# A nanobody against an Fe2OG dioxygenase domain-containing protein

A proline at the start of a helix sits in the middle of this site, ringed by binder side chains. It belongs to an Fe2OG dioxygenase domain-containing protein, and the sequence shown may be just one domain.

Target: MLLATRFAGATRHPSPLVELWSMPGFLDPGECDILMRYIDANRRPSQIAYGAADARTSETCAFDPAAPVVQLLDLRLSLLLGIAPTLGEPIQGQRYGQGQEYRLHHDYFEPHHPDAGTHASRCGNRTWTAMIYLNEPEEGGETHFAYLEEAFIPRQGTILCWNNIGADGRANRYTLHAGRPVTRGSKYIVTKWYRERDWAGTSPAAGAPRPARRHSGKRRR

Starting nanobody: QVQLQESGGGLVQPGGSLRLSCAASGDILEILLMGWYRQAPGHQRELVAVKITSDRTYYTESVKGRFTISRDNARKMVYLQMNSLKPEDTAVYYCNALILLRRGGRDVIGNYWGQGTQVTVSS

In silico complex, binder last:
Amino acid sequence: MLLATRFAGATRHPSPLVELWSMPGFLDPGECDILMRYIDANRRPSQIAYGAADARTSETCAFDPAAPVVQLLDLRLSLLLGIAPTLGEPIQGQRYGQGQEYRLHHDYFEPHHPDAGTHASRCGNRTWTAMIYLNEPEEGGETHFAYLEEAFIPRQGTILCWNNIGADGRANRYTLHAGRPVTRGSKYIVTKWYRERDWAGTSPAAGAPRPARRHSGKRRR
Amino acid sequence: QVQLQESGGGLVQPGGSLRLSCAASGDILEILLMGWYRQAPGHQRELVAVKITSDRTYYTESVKGRFTISRDNARKMVYLQMNSLKPEDTAVYYCNALILLRRGGRDVIGNYWGQGTQVTVSS
Repeated sequence: MLLATRFAGATRHPSPLVELWSMPGFLDPGECDILMRYIDANRRPSQIAYGAADARTSETCAFDPAAPVVQLLDLRLSLLLGIAPTLGEPIQGQRYGQGQEYRLHHDYFEPHHPDAGTHASRCGNRTWTAMIYLNEPEEGGETHFAYLEEAFIPRQGTILCWNNIGADGRANRYTLHAGRPVTRGSKYIVTKWYRERDWAGTSPAAGAPRPARRHSGKRRR
Repeated sequence: QVQLQESGGGLVQPGGSLRLSCAASGDILEILLMGWYRQAPGHQRELVAVKITSDRTYYTESVKGRFTISRDNARKMVYLQMNSLKPEDTAVYYCNALILLRRGGRDVIGNYWGQGTQVTVSS
């Protein structure tokens, strides 16, 4: 176990283009089973923020945020990513049946898209995605990152986390990815999208502001 | 339809013990998990302990080693054994369950709460 407070026990993908972390066994099989059964009982056709209606053909479950399995998951995600649960959208569950997919997309809202301002104005843009596989489909369902030339095979209980916004505060285009079609069986996942500001409202004002004194290594050449 | 009823609360001295019980009743197909939350005056409701159907059990840090959650699935009961009680444990304790039930020919999962039982730890 490394001593870093964020992503303790997780493995960083070696690409410099995306801060992509993975950890097998983030959820155990019993936790995954409860979440899958919750999804099965409460799912409905997925929606997308903008773009072609058939780009995302899965089914979505909006969990009750007061359910203990959801609260425990939020706490564990917060400990892993170092981000408060309220700086994110409510956790969603998704199911992909045979033939269903989520075509190439970014999770962040496009800075100059005509409709992006509507989705970003509430709580800012999406900063991080945490995605957990709840099962392993018989075939297909990989998470494919186009610029990494990497497809992640679903493994029950494995989490993936990636930075939609780079350290410079700009949208990270290298996070372009797809949920490949499930060709046999089904795929269940949960997703948490973190935001720049509190989902439930505006972040509380910090105490007395401290002037930011930059020690930055800005070098002119 | 579905009811959760807590019992076993009361007044106890510091260092003492209480055992809370919660009975689930109604048209229940399966209880997926059960747990305990608590709410002290002026505080938000907080998770105390959860018994998942698997072998995983969660306790909030302040109660680890002192509280034990257990389930009796046949009787649809969950228990919270509270030992070495402290004044900080004073709260209303709520039973919570995620429950599968049949409604209109379809399976439905809902999150249910009991009415609460007062625990007071005071000299």

Every structure and outcome here is computed, not measured. Numbering is sequential along each chain, with no antibody scheme.

Around that proline, Pro68, the target offers nonpolar surface at Ile34, Tyr38, Val69 and Leu72, and charges at Asp28, Glu31, Arg37 and Asp64. All substitutions are in the binder, and each variant is built from and compared with the incumbent, the best design so far.

## The loops along the Tyr38 helix

What happens with Leu33Lys in CDR1 and Ile109Phe in CDR3?

Prediction: The modelled interaction gets much weaker, and the binder cannot be placed reliably. Leu33 rests on target Ile34 and Pro68, and Ile109 on target Arg37, Tyr38 and Ala41. A charge against nonpolar surface could be responsible, as could an oversized ring.

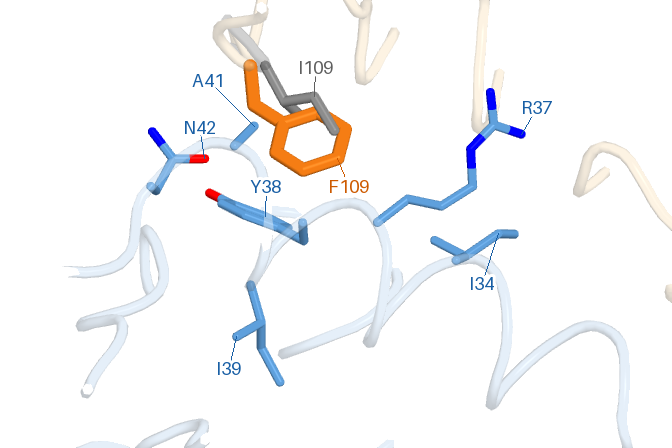
Ile109Phe laid onto the earlier pose, with the old side chain gray, the new one orange, and target residues including Arg37, Tyr38 and Ala41 blue. The close-ups each come from a single predicted structure, whose polar contacts are dashed; some don't hold up in repeat predictions, and the text doesn't count them.

What about Ile109Val, together with Ser54Glu in CDR2?

Prediction: Computed affinity is about the same, so the incumbent stays. Valine keeps target Tyr38 and Ala41, leaves Arg37, and hydrogen-bonds through its backbone to Asn42, perhaps an even trade. Neither residue at binder position 54 touches the target consistently.

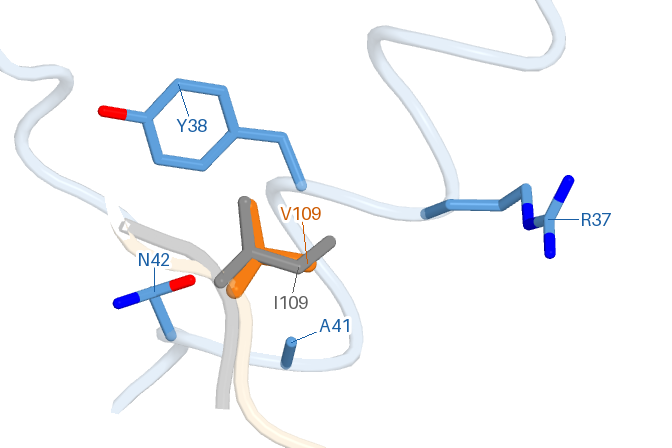
Ile109Val beside target Arg37, Tyr38, Ala41 and Asn42.

How does Leu33Val fare alone?

Prediction: The modelled interaction gets stronger, and this variant becomes the incumbent. Valine meets target Ile34 and Pro68 just as leucine does, so the contacts do not explain the gain. A shorter nonpolar side chain may simply fit more easily.

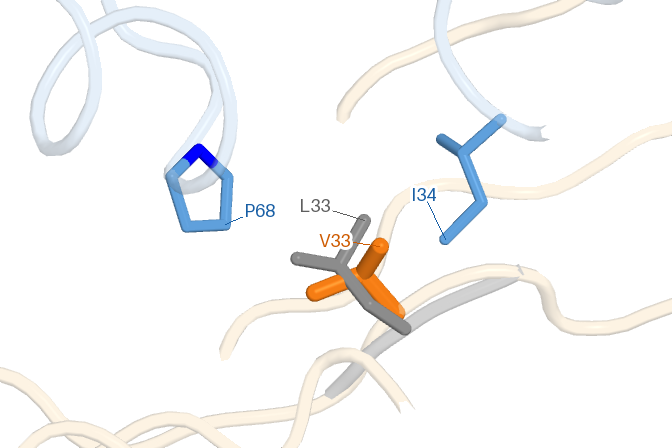
Leu33Val with target Ile34 and Pro68, the old binder laid onto the new pose.

With Val33 in place, what do Thr57Ile in CDR2 and Ile109Val do?

Prediction: The pair is computed to be favorable, and both are carried forward. Val109 again exchanges target Arg37 for a backbone hydrogen bond to Asn42. Binder position 57 has no lasting contact before or after, but binder Ile52 now settles against target Val69. Neither substitution can be given the credit alone.

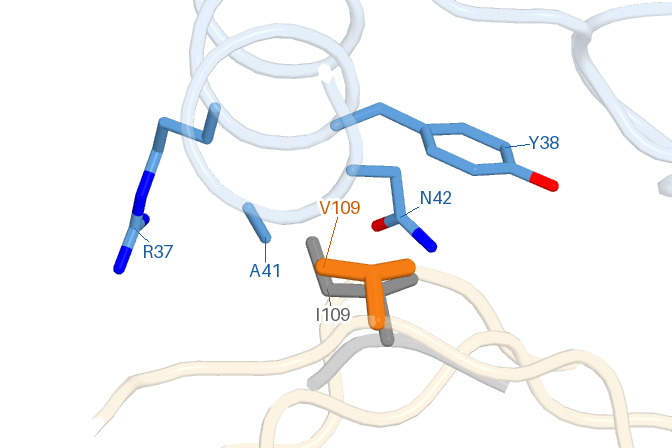
Ile109Val against target Arg37, Tyr38, Ala41 and Asn42.

## The edges of the site

Suppose we make Tyr58Phe in CDR2 and Arg106Phe in CDR3?

Prediction: Expected affinity is lower, and neither is kept. In the incumbent, Tyr58 lies against target Leu72 and hydrogen-bonds to Glu31. Phenylalanine preserves the packing but lacks the hydroxyl for that bond. This is a plausible cause, although binder position 106 also loses its glancing contact with target Ala41.

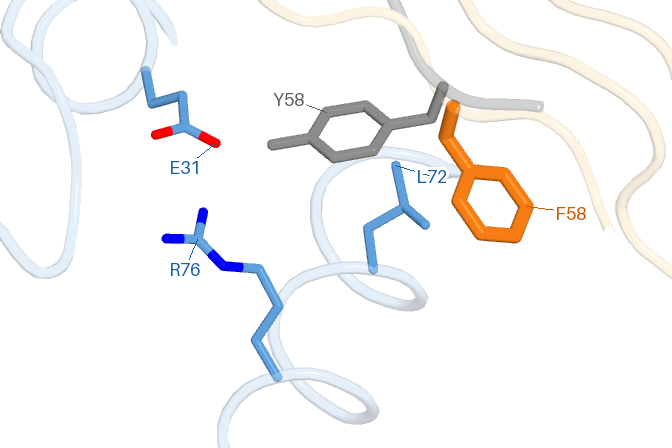
Tyr58Phe with target Glu31, Leu72 and Arg76.

What follows from Leu32Gln in CDR1 and Asp107Met in CDR3?

Prediction: The combination is computed to be strongly unfavorable, with no dependable bound arrangement. Leu32 only brushes target Ile34 and Arg37, and Asp107 only brushes target Ala41. Such light contacts do not explain so large a loss.

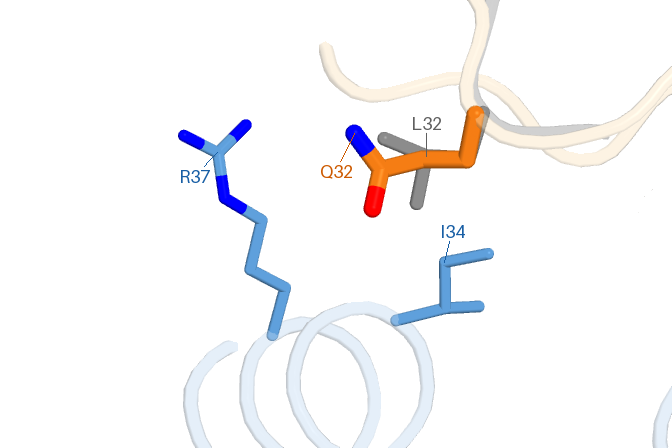
Leu32Gln near target Ile34 and Arg37.

And if Asp107Ser accompanies Val109Ile, which restores the starting residue there?

Prediction: Modelled affinity is far lower. Serine grazes target Ala41 as aspartate does, while isoleucine regains target Arg37 and gives up the backbone bond to Asn42. Valine may suit this incumbent better, but the change at binder position 107 could also contribute.

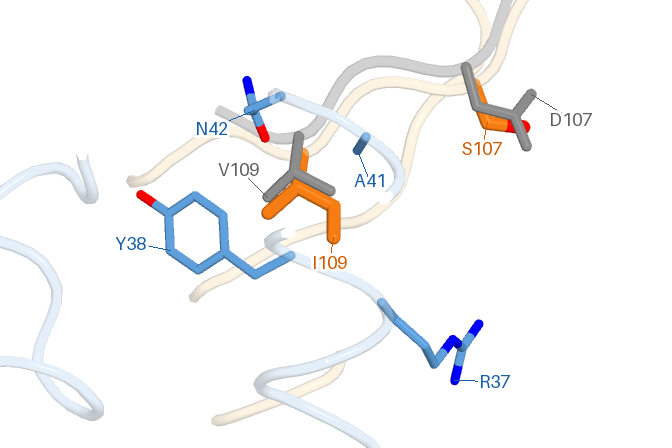
Val109Ile and Asp107Ser with target Arg37, Tyr38, Ala41 and Asn42.

## Around the target's Pro68 and Val69

What does Ile52Ala do in CDR2?

Prediction: The modelled interaction becomes much weaker. Alanine no longer reaches target Val69 and only skims Ile34. Binder Leu32 gains packing against target Arg37, but binder Leu47 leaves target Leu72 and binder Val109 loses its bond to target Asn42. Isoleucine's bulk seems to help seat the wider interface.

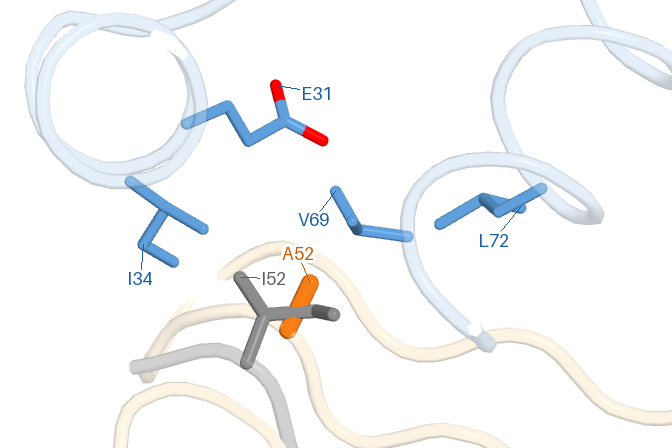
Ile52Ala among target Glu31, Ile34, Val69 and Leu72.

How does the site respond to Asn96Arg in CDR3?

Prediction: Computed affinity is lower. Arginine keeps asparagine's contact with target Pro68, forms a salt bridge with Asp64, and both packs against Ala66 and bonds to its backbone. Binder Thr53 also picks up target Asp28 and Glu31. However, binder Val109 loses its bond to target Asn42. Accommodating the long side chain may cost more than the new contacts return.

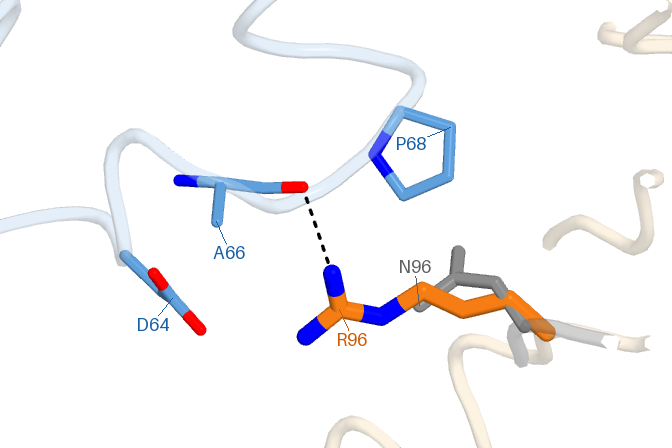
Asn96Arg with target Asp64, Ala66 and Pro68.

What would you expect from Tyr58His with Asn96Asp?

Prediction: Together they are computed to be unfavorable. Histidine stays on target Leu72 without the bond to Glu31. Aspartate stays on target Pro68, where a charge may be poorly solvated. Binder Tyr37 also loses its hydrogen bond to target Gln71, and binder Ile52 parts from target Val69. Either substitution could be responsible.

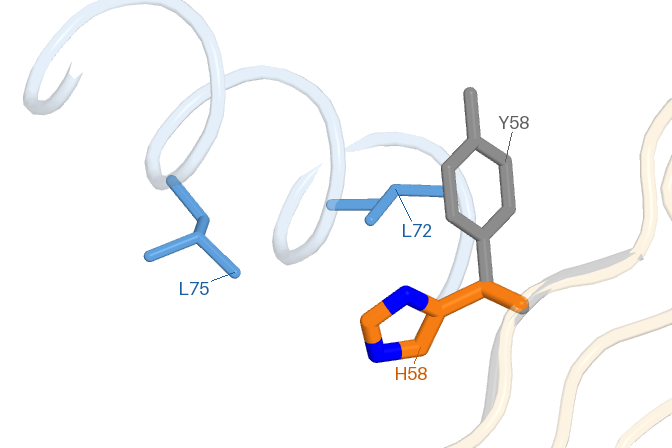
Tyr58His with target Leu72 and Leu75, the old binder laid onto the new pose.

## Facing the target's Tyr38 and Leu72

What comes of pairing Leu98Ile and Asn111Ala in CDR3?

Prediction: Expected affinity is much lower, and no convincing complex emerges. In the incumbent, Leu98 leans on target Tyr38, while Asn111 hydrogen-bonds to target Asp64 and touches Ala67. Alanine cannot make that side-chain bond, and isoleucine has a different shape, so both are suspects.

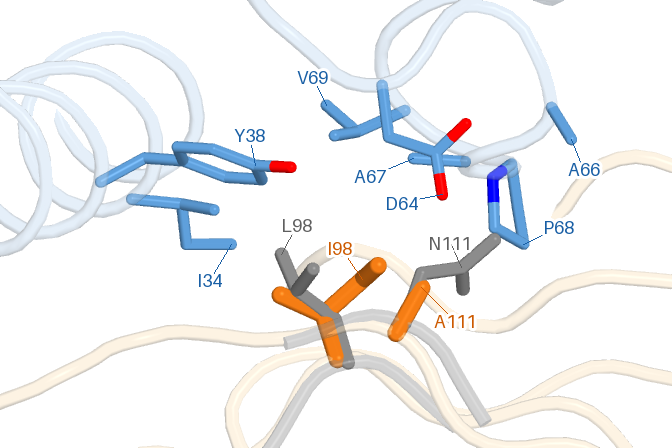
Leu98Ile and Asn111Ala with target residues including Tyr38, Asp64 and Ala67.

How do Leu32Tyr and Tyr58Asp fare together?

Prediction: The modelled interaction is far weaker, leaving the binder's position uncertain. Aspartate removes the ring that covers target Leu72 and could put a negative charge near Glu31. Tyrosine adds bulk where Leu32 lightly meets target Ile34 and Arg37. Their effects cannot be separated.

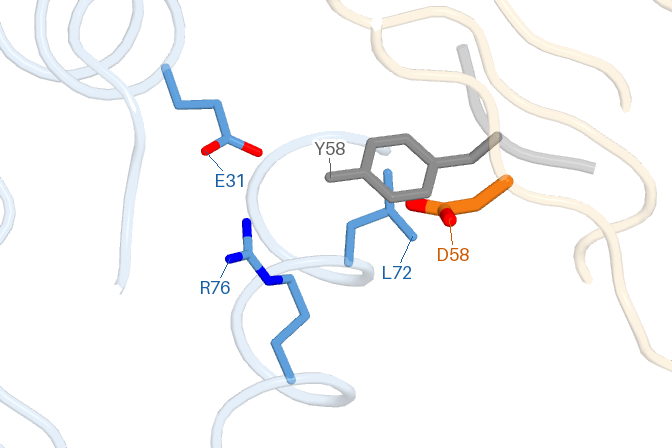
Tyr58Asp near target Glu31, Leu72 and Arg76.

## Charged residues on the rim

What is the effect of Arg56Gly in CDR2?

Prediction: This substitution is computed to be unfavorable. Arg56 forms salt bridges with target Asp28 and Glu31 and lies along the latter, whereas glycine makes no stable contact. Attraction to these acids apparently outweighs any repulsion from nearby target Arg76, though glycine may also loosen the loop.

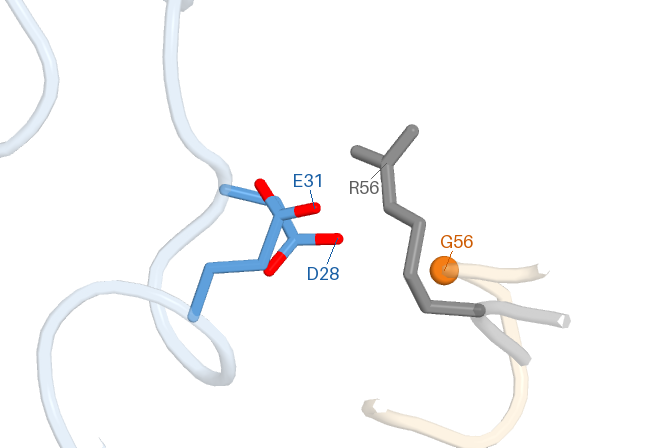
Arg56Gly with target Asp28 and Glu31.

And Asp107Asn on its own?

Prediction: Modelled affinity is essentially unchanged, and the incumbent keeps Asp107. Both residues make only marginal contact with target Ala41. The negative charge seems dispensable, at least when size and polarity are preserved.

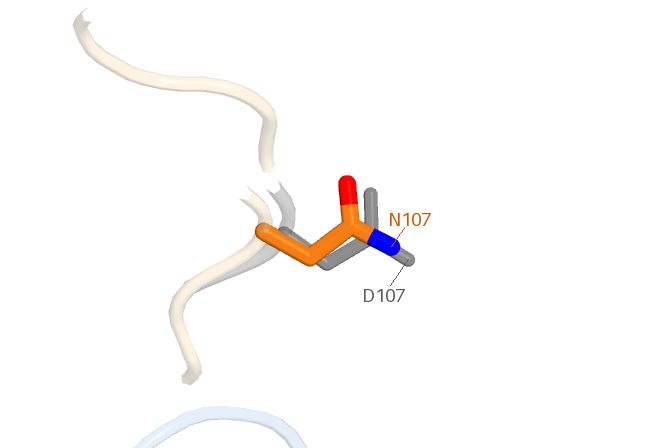
Asp107Asn, with no target residue close enough to be drawn.

## Across the two helices

What happens with Ile52Arg?

Prediction: Computed affinity is far lower. Arginine leaves target Val69 for Ile34 and Glu31, forming a salt bridge with the latter, while binder Arg56 loses its packing on that same glutamate. Taken with the alanine variant, this suggests that position 52 needs a nonpolar fit against target Val69, which a salt bridge does not replace.

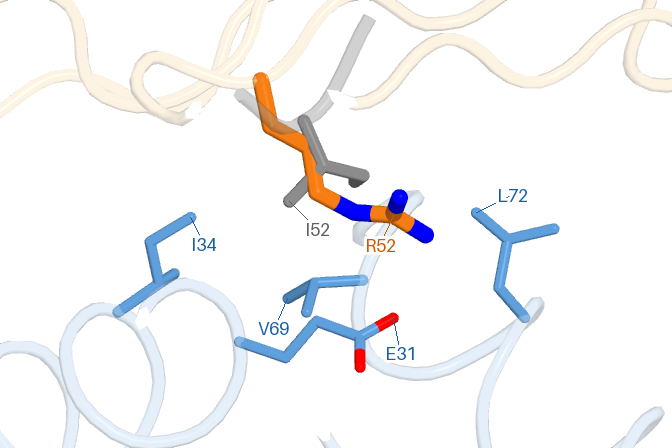
Ile52Arg among target Glu31, Ile34, Val69 and Leu72.

What does Leu98Ile do when binder Asn111 is left in place?

Prediction: The modelled interaction gets much weaker, with no trustworthy placement of the binder. This substitution alone is therefore enough for a large loss. Isoleucine matches leucine in size but branches nearer the backbone, which may spoil the fit against target Tyr38. The cost of Asn111Ala remains unknown.

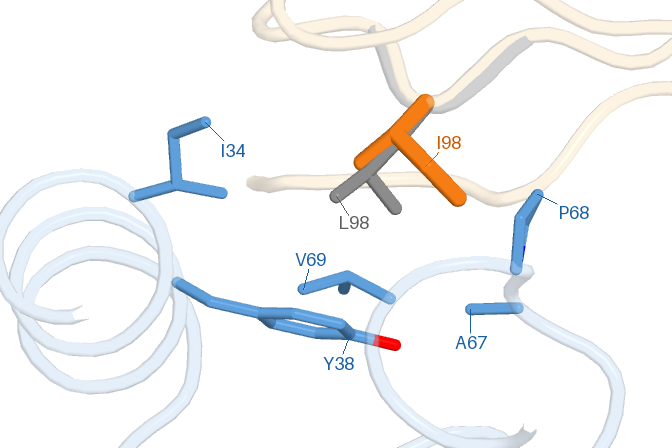
Leu98Ile laid onto the earlier pose, near target residues including Ile34, Tyr38 and Pro68.

What about Glu30Asp and Val33Ala, both in CDR1?

Prediction: Expected affinity is higher, and the variant becomes the incumbent. Asp30 only grazes target Arg37, where glutamate makes a salt bridge. Val33 in the previous incumbent rests on target Ile34, whereas Ala33 rests on target Pro68.

The pose also shifts. Binder Leu32 now packs against target Ile34, and binder Ile52 adds target Glu31 and Pro68. In exchange, binder Tyr37 lets go of target Pro68 and Gln71, and binder Leu47 leaves target Leu72. Shorter side chains may let the loops settle closer, but neither substitution is tested alone.

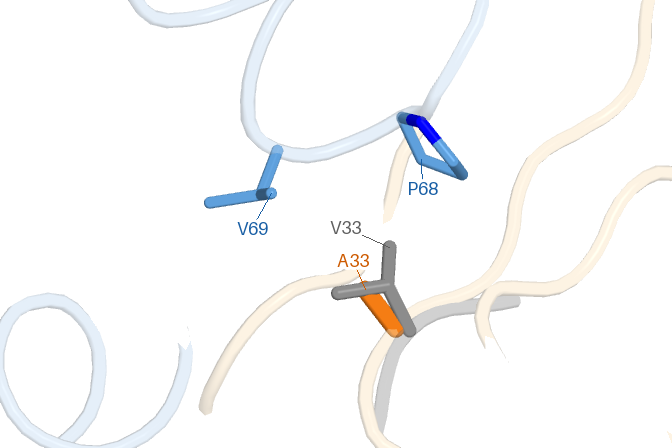
Val33Ala with target Pro68 and Val69, the old binder laid onto the new pose.

## The whole interface

This incumbent is the best design overall, with predicted affinity far higher than at the start. It carries Glu30Asp, Leu33Ala, Thr57Ile and Ile109Val.

Final nanobody: QVQLQESGGGLVQPGGSLRLSCAASGDILDILAMGWYRQAPGHQRELVAVKITSDRIYYTESVKGRFTISRDNARKMVYLQMNSLKPEDTAVYYCNALILLRRGGRDVVGNYWGQGTQVTVSS

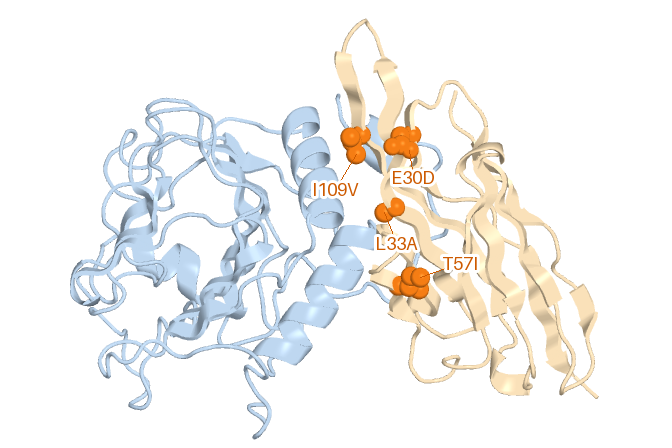
The final complex, with the target pale blue, the binder pale orange, and side chains that differ from the start as orange spheres.

The predictions favor a closely fitted nonpolar center. The clearest evidence is for binder Leu98 against target Tyr38, and binder Ile52 against target Val69. Small nonpolar residues suit binder position 33, beside target Pro68. Valine appears to suit position 109, against target Tyr38 and Ala41, although it is never tested alone and its bond to Asn42 is absent from the final model.

Around this center, the predictions favor binder Arg56 facing target Glu31 and, less certainly, binder Tyr58 on target Leu72. The final model also has binder Val50 and Asn96 on target Pro68, and hydrogen bonds from binder Tyr37, Thr53 and Asn111 to the target's Ala66 backbone, Asp28 and Asp64, respectively. Framework Arg45 and Tyr94 of the binder meet target Pro211, a contact of untested importance.

In the binder, the predictions argue against isoleucine at 98, alanine or arginine at 52, glycine at 56 and arginine at 96. Paired substitutions also cast doubt on lysine at 33, aspartate at 96, bulk at 109, and replacing Leu32 or Tyr58. On this surface, the models tend to reward a well-shaped side chain more than an added salt bridge.